Changing a nanobody against a DUF3828 domain-containing protein

The target is a DUF3828 domain-containing protein from Ornithobacterium rhinotracheale.

Target sequence: MIKKLSFVLFSCLIFGQQSQNLEEKFIKEFYVSYMNDDKIDLSNYMSRSLINKINQAQKTLDFSYITRSQDITNDMLKSIEVKKLSNKWYQVNYYSIFNKDTTFFKIPLKISKGNHLKIVDIAAPKKLSNKK

Starting nanobody, numbered sequentially along the chain: EVQLVESGGGLVQPGGSLRLSCAASGRTFSSYHMGWFRQAPGQEREFVALINRRGTSTDYSDSAKGRFTISRDNAKNTVYLQMNSLKPEDTGVYFCAAILFYSVNPQYWGQGTQVTVSS

Structure prediction before any mutation:
């Protein structure tokens, strides 16, 4: 009984079962999984239209549309935070440190609250919005 | 930018074994999927083996399955290909390749190491 109670408390701390913001947890879990596991099935997290948009944009980018980076580092993984911006809009924040310089990443994205949570938009990188 | 240097090629009899190594230098080796490809004279470069960034998943060509094993050591920035039960058809230049985690095609290639299986 005591071991089961400790397990429940540990699970709550890890998964945030008492959290009031399921959307932020969903987004953080996606970015953590994406940065850790290259075999992630994007269709479990994103709309088909968004996957198609990203695949097309990726043909002209020399960095990841999803992460805004060429690399994945432990600093990025350890610093992932998600905050709500407005109705259905959220922002994923993280940073990387290179040669004492810190680069900050701020990525707005939109959630659909239908039967299942889905990421339906990730803001285009500035490089795409400034050209063509 | 990533630089890749293969080693461990050589001349071996059919049924023999070789272990290829690929030393990587540059940024963030653990951000790349790593692959081995080979090219026989007069043929196109063909896929042999692939290992994901973390070394938790591998894929092989039909000709490599059961005989070859790809592995990586991210602490040493090195990827390996253990080749067993070698056949004359395995003869060729073996190339190490790095694939960025957001890409489907190799972006960086080594210069290659010759493997010759002499009957």
């Amino acid at each position: 009984m005591i071991k089961k109670l400790s397990f429940v408390l540990f699970s709550c701390l890890i998964f945030g079962q008492q959290s009031q913001n399921l959307e932020e947890k969903f987004i953080k879990e996606f970015y953590v999984s994406y940065m850790n596991d290259d075999k992630i099935d994007l269709s479990n997290y994103m709309s088909r239209s968004l996957i198609n948009k990203i695949n097309q944009a990726q043909k002209t980018l020399d960095f990841s549309y999803i992460t805004r980076s060429q690399d994945i580092t432990n600093d990025m993984l350890k610093s992932i935070e998600v905050k709500k911006l407005s109705n259905k809009w959220y922002q994923v924040n993280y940073y990387s440190i290179f040669n004492k310089d810190t680069t900050f990443f701020k990525i707005p994205l939109k959630i659909s609250k239908g039967n299942h949570l889905k990421i339906v938009d990730i803001a285009a990188p500035k490089k795409l919005s400034n050209k063509k | 930018e990533v630089q890749l240097v293969e080693s461990g090629g050589g001349l071996v009899q059919p049924g023999g074994s070789l272990r290829l190594s690929c030393a990587a230098s540059g940024r963030t080796f653990s951000s790349y999927h790593m692959g081995w490809f080979r090219q026989a004279p007069g043929q196109e470069r063909e896929f042999v083996a692939l290992i994901n960034r973390r070394g938790t998943s591998t894929d092989y060509s039909d000709s490599a399955k059961g005989r070859f094993t790809i592995s990586r050591d991210n602490a040493k920035n090195t990827v390996y290909l253990q080749m067993n039960s070698l056949k004359p058809e395995d003869t060729g230049v073996y190339f190490c390749a790095a694939i960025l985690f957001y890409s489907v095609n190799p972006q960086y290639w080594g210069q290659g190491t010759q493997v010759t299986v002499s009957s």

All structures and binding outcomes here are computed, and none is confirmed by measurement.

1. Does Y102S damage the interface between the binder and the target? Prediction: Yes, binding likely suffers. The binder's Tyr102, in the CDR3 loop, rests against target Gln58, Asp62, Phe63, Ser64 and Gln70 and hydrogen-bonds to the Asp62 backbone. With serine, no reliable bound structure emerges, plausibly because so short a side chain cannot span that surface. The starting nanobody remains the working design.

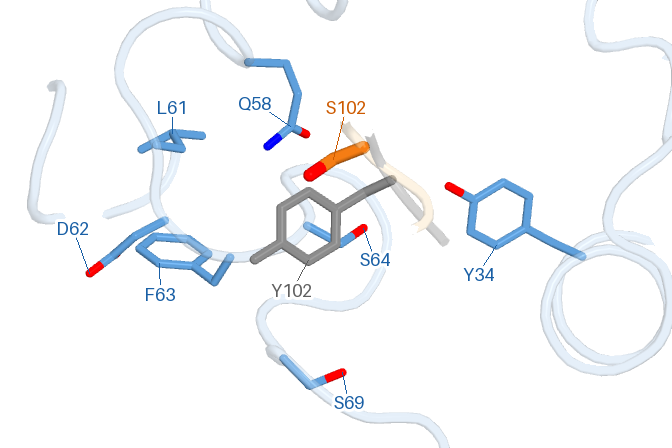
Y102S is laid onto the earlier design's pose, with the old side chain gray, the new one orange and target residues, including Gln58, Asp62, Phe63 and Ser64, blue. These views use one predicted model apiece and draw its polar contacts as dashes; the text counts only contacts that most of the models share.

2. Does N52Y push the binder's affinity up or down? Prediction: Up. In CDR2, Asn52 only grazes target Asp38, whereas tyrosine lies against both Asp38 and Lys39. Hydrogen bonds also appear from the backbones of binder Arg53 and Arg54 to target Asp38, and from binder Arg27 to target Gln70. The broad ring probably helps seat the loop. N52Y joins the working design.

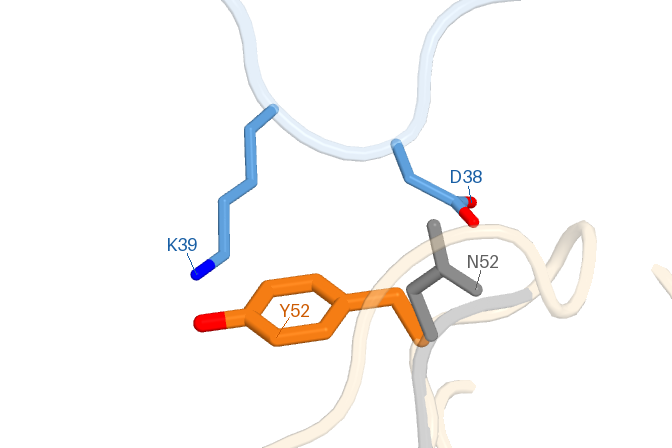
N52Y is shown beside target Asp38 and Lys39.

3. Would passing over S103R mean missing a better binder? Prediction: No, it binds about the same. Ser103 in CDR3 has no lasting contact with the target, while arginine reaches the backbones of target Gln58 and Leu61. Its hydrogen bonds there may only repay the cost of restraining a flexible, well-hydrated side chain. The change is not kept.

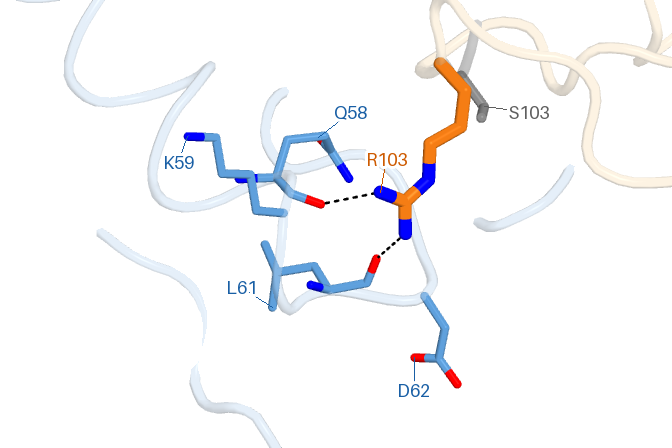
S103R is shown with target Gln58, Lys59, Leu61 and Asp62.

4. Does the Y52I candidate outperform the working design in binding the target? Prediction: No, it underperforms by a wide margin. Removing the binder's ring from beside target Asp38 and Lys39 leaves the complex without a dependable pose. Branched isoleucine seems a poor substitute for a flat aromatic face, so hydrophobicity alone is probably not enough. Tyr52 stays.

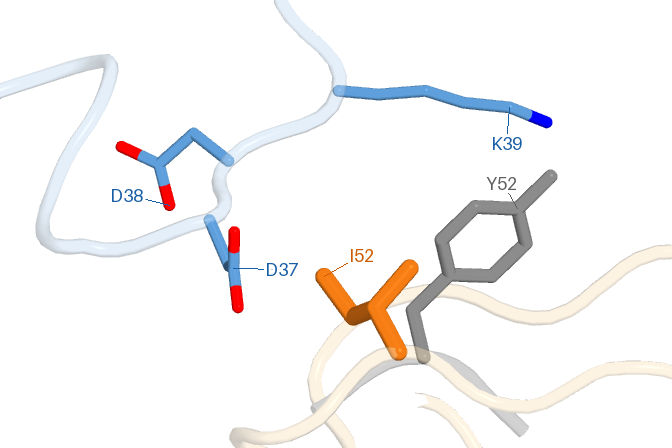
Y52I is shown with target Asp37, Asp38 and Lys39.

5. How would T56A change the interaction with the target? Prediction: It likely leaves its strength much the same. Thr56 in CDR2 hydrogen-bonds to target Asp38 through both side chain and backbone. Alanine keeps only the backbone bond, and binder Arg53 loses its own backbone bond to Asp38. The lost bonds apparently add little, perhaps because water can replace them. The working design keeps threonine.

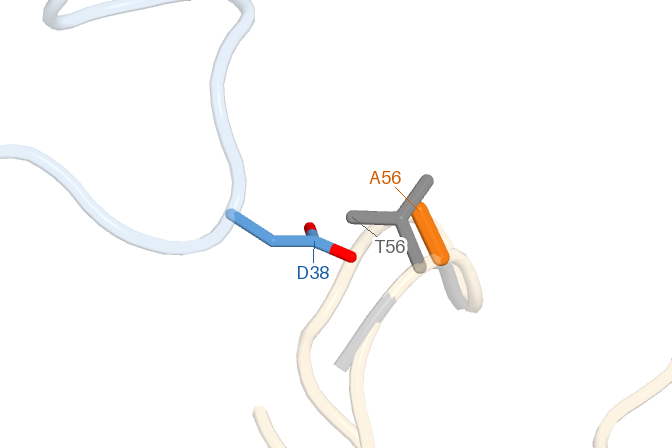
T56A is shown beside target Asp38.

6. Is S57K expected to strengthen or weaken binding? Prediction: To weaken it greatly. Ser57 in CDR2 touches target Lys39, and its backbone hydrogen-bonds to target Asp38. The lysine candidate cannot be placed with confidence. A long, positive side chain next to Lys39 could bring both crowding and repulsion. Ser57 stays.

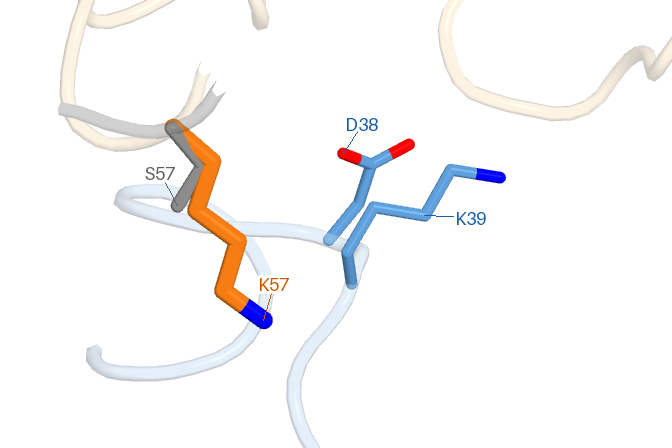
S57K is shown with target Asp38 and Lys39.

7. Does H33R harm the interface? Prediction: No, it likely benefits binding. His33 in CDR1 makes no consistent contact, but the longer, positive arginine reaches target Asp37 and forms a salt bridge. Binder Tyr52 and Arg53 also settle against Asp37. These gains appear to outweigh the loss of Tyr52's contact and Arg53's backbone bond with target Asp38, and of binder Arg54's bond to the target Asn36 backbone. H33R joins N52Y in the working design.

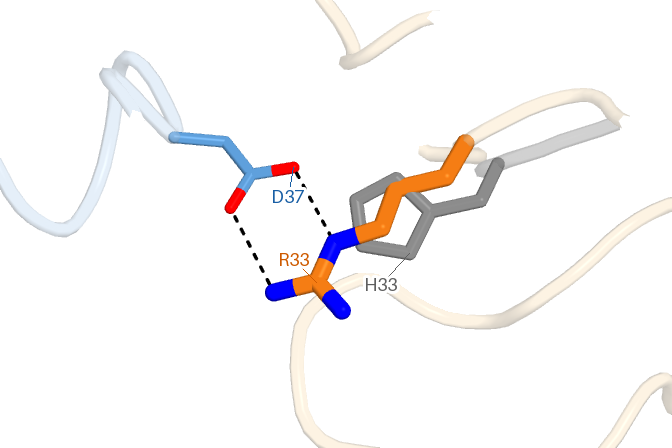
H33R is shown beside target Asp37.

8. Which way does Y102H move affinity, up or down? Prediction: Sharply down. Histidine in this CDR3 position still touches target Phe63 and Ser64, but loses tyrosine's contacts with Gln58, Asp62 and Gln70, including the bond to the Asp62 backbone. The smaller ring seems unable to cover the site, and a new contact between binder Phe101 and target Asp37 does not compensate. Tyr102 stays.

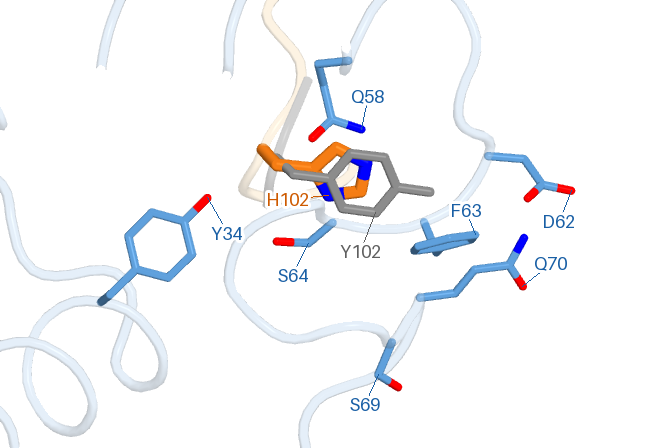
Y102H is shown with target residues including Gln58, Asp62, Phe63, Ser64 and Gln70.

9. Would a better binder be lost by leaving out S57R? Prediction: No, binding declines steeply with this change. The binder's Ser57 sits against target Lys39, and arginine in its place yields no trustworthy complex. The result echoes lysine and suggests that a long, positive side chain does not suit this spot, though neither candidate separates size from charge. The working design is unchanged.

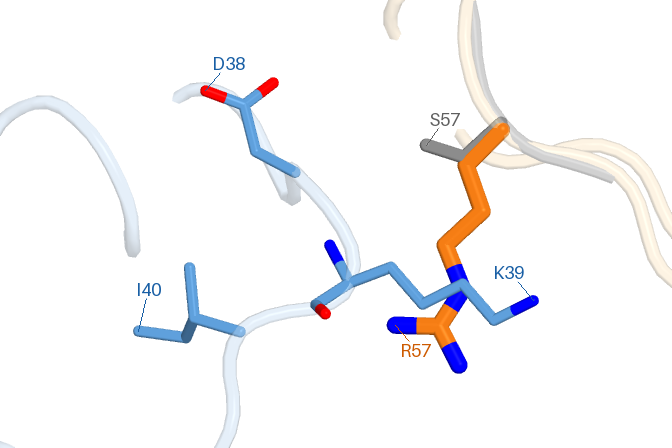
S57R is laid onto the earlier design's pose, near target Asp38, Lys39 and Ile40.

10. Is it fair to say that F101K outperforms the working design? Prediction: No, it falls far short. Phe101 in CDR3 nestles among target Tyr34, Ser64, Thr67 and Ile72, and with lysine no convincing bound arrangement is found. The likely cause is that a flexible, charged chain replaces a rigid ring in a partly hydrophobic site. Phe101 stays.

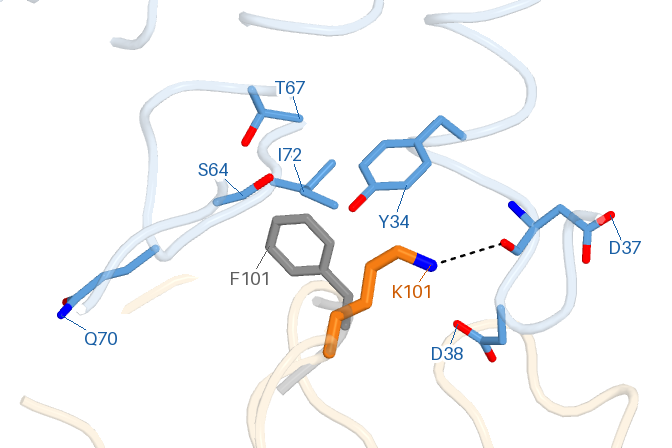
F101K is shown with target residues including Tyr34, Ser64, Thr67 and Ile72.

11. What would R53Y do to the interaction? Prediction: It would weaken it severely. Arg53 in CDR2 hydrogen-bonds to the backbone of target Met35 and lies along target Asp37 and Ile72. The tyrosine candidate has no well-defined pose. A stiff, neutral ring probably cannot reproduce arginine's reach to that backbone or its charge beside Asp37. Arg53 is retained.

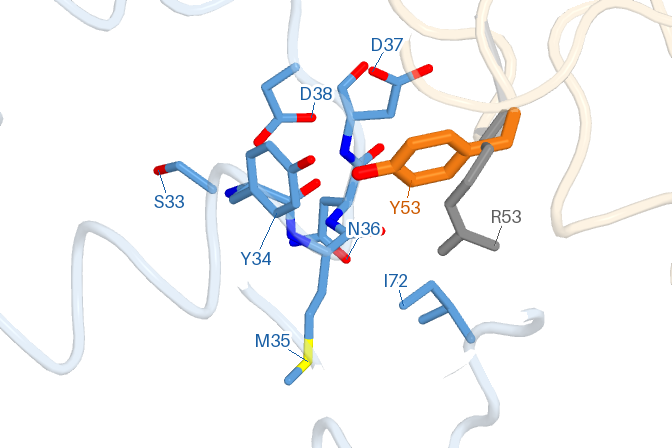
R53Y is laid onto the earlier design's pose, among target residues including Met35, Asn36, Asp37 and Ile72.

12. With N52Y and H33R in place, does Y102S strengthen or weaken binding? Prediction: It weakens it greatly. Of the target surface that binder Tyr102 covers, serine reaches only Ser64, and the bond to the Asp62 backbone disappears. Binder Phe101 picks up target Asp37, but neither this nor the earlier gains appear to replace the missing ring. The change is discarded.

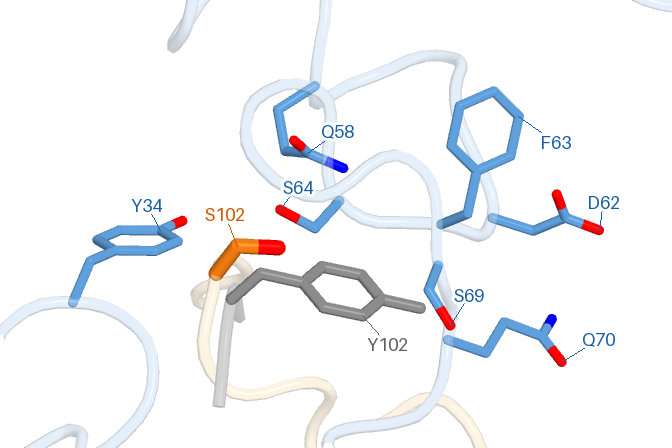
Y102S is shown with target residues including Gln58, Asp62, Phe63, Ser64 and Gln70.

13. Does T56Y damage the interface? Prediction: No, binding likely improves. In the current working design, Thr56 only brushes target Asp38. Tyrosine lies against that residue, and neighboring binder Ser57 gains a hydrogen bond to its backbone. Since alanine makes little difference in the earlier design, the benefit probably comes from what the ring adds rather than from removing threonine. T56Y is carried forward.

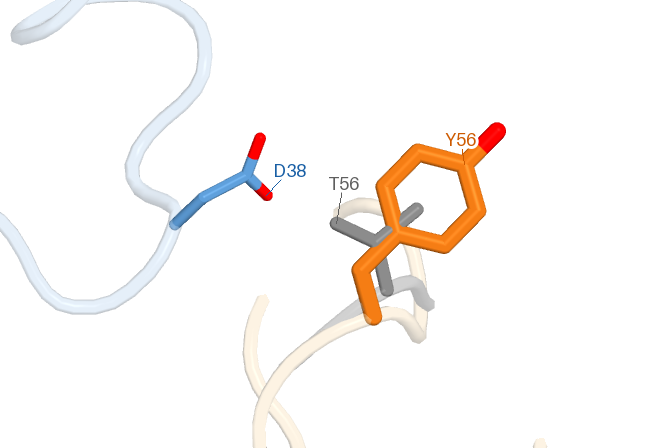
T56Y is shown beside target Asp38.

14. Now that T56Y is present, does Y102H raise or lower affinity? Prediction: It lowers it sharply. Histidine touches target Gln58, Phe63 and Ser64 and hydrogen-bonds to Gln58 and the Ser64 backbone, but gives up tyrosine's hold on Asp62 and Gln70. Binder Phe101 trades target Asp71 for Asp37, and binder Ser57 loses its bond to target Asp38. The new hydrogen bonds seem no substitute for tyrosine's fit. Tyr102 stays.

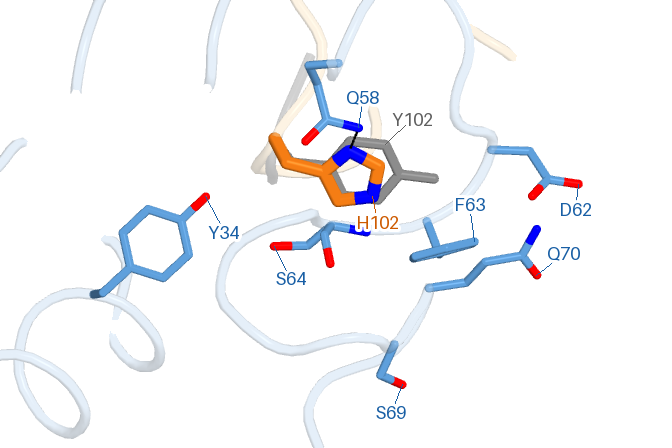
Y102H is shown among target residues including Gln58, Asp62, Phe63, Ser64 and Gln70.

15. Would dropping the F101L candidate mean missing a better binder? Prediction: No, it binds far more weakly. Binder Phe101 now contacts target Tyr34, Ser64, Thr67, Asp71 and Ile72, whereas leucine meets only Asp37 and Ile72. Binder Ser57 also loses its bond to target Asp38. Because leucine is hydrophobic too, the site appears to depend on the ring's size and flat shape. Phe101 is retained.

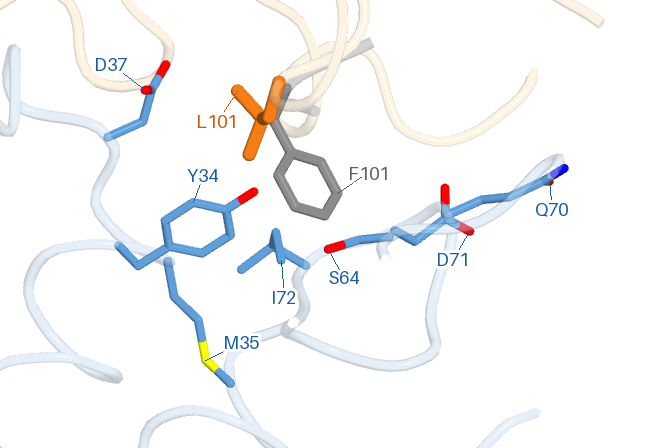
F101L is shown with target residues including Tyr34, Asp37, Ser64, Asp71 and Ile72.

16. Does R54N outperform the working design? Prediction: No, it underperforms. Arg54 in CDR2 leans on target Asn36 and forms a salt bridge with Asp38. Asparagine instead hydrogen-bonds to Asp38 and the Asp37 backbone. The backbones of binder Arg53 and Thr58 gain bonds to target Asp37 and Lys39, respectively, while Arg53 loses touch with Asn36 and binder Ser57 loses its bond to Asp38. Charge pairing seems worth more on this acidic loop than the added neutral bonds. Arg54 stays.

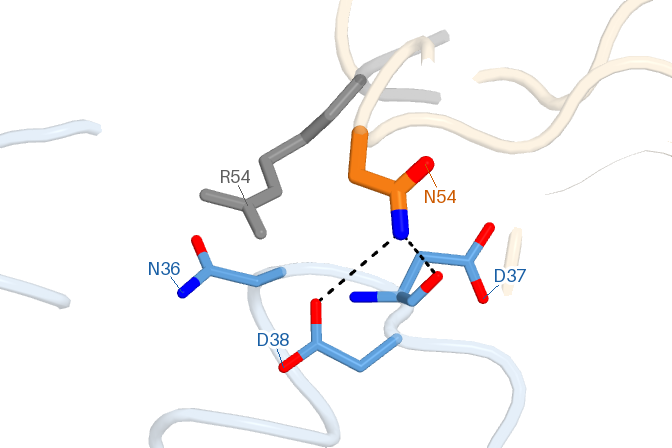
R54N is shown with target Asn36, Asp37 and Asp38.

17. How would Y102Q alter the interaction? Prediction: It would weaken it greatly. Glutamine hydrogen-bonds to target Tyr34 and Ser64 and touches Gln58 and Ile66, but abandons tyrosine's contacts with Asp62, Phe63 and Gln70. Binder Phe101 loses target Ser64 and Asp71, and binder Ser57 its bond to Asp38, although the binder's Arg53 backbone gains one to Asp37. Polar contacts again seem unable to replace the large ring. The change is not kept.

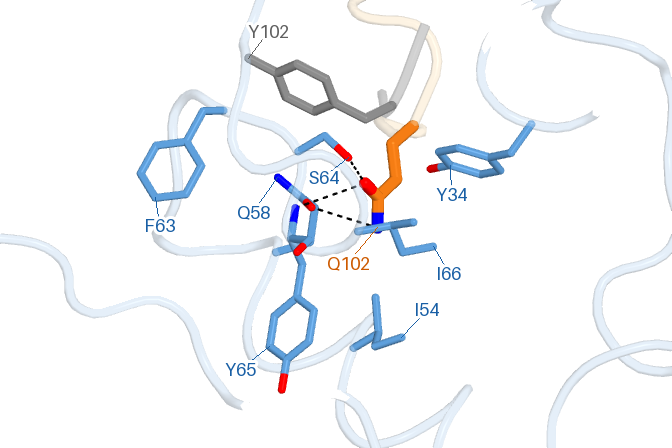
Y102Q is shown with target residues including Tyr34, Gln58, Phe63, Ser64 and Ile66.

The best design overall is N52Y/H33R/T56Y. It is predicted to bind far better than the starting nanobody, and its interface is modelled with confidence.

Final sequence: EVQLVESGGGLVQPGGSLRLSCAASGRTFSSYRMGWFRQAPGQEREFVALIYRRGYSTDYSDSAKGRFTISRDNAKNTVYLQMNSLKPEDTGVYFCAAILFYSVNPQYWGQGTQVTVSS

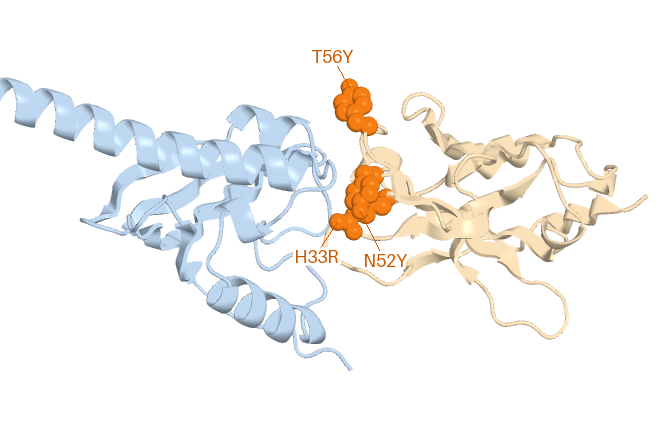
The whole final complex is shown with the target pale blue, the binder pale orange and the side chains changed by N52Y/H33R/T56Y as orange spheres.

The predictions favor a binder anchored by large aromatic side chains in CDR3. Phe101 sits among target Tyr34, Ser64, Thr67, Asp71 and Ile72, while Tyr102 covers the surface around target Phe63 and bonds to the Asp62 backbone. Every replacement tried at these positions lowers predicted binding, even those that make new hydrogen bonds.

The predicted gains come along the target's Asp37, Asp38 and Lys39 loop. Here the models favor arginines at binder positions 33 and 54 to pair with the aspartates, tyrosines at 52 and 56 to lie against the loop, and Arg53 to reach the target's Met35 backbone. Binder Arg27 and Asp59 form further salt bridges, with target Asp71 and Lys39 respectively, though no candidate tests them. Positive charge appears useful where it meets an acidic partner. The predictions argue against it at position 101, and at position 57, where a small serine suits the spot beside target Lys39. They also argue against exchanging the rings at 52 and 101 for branched hydrophobic side chains.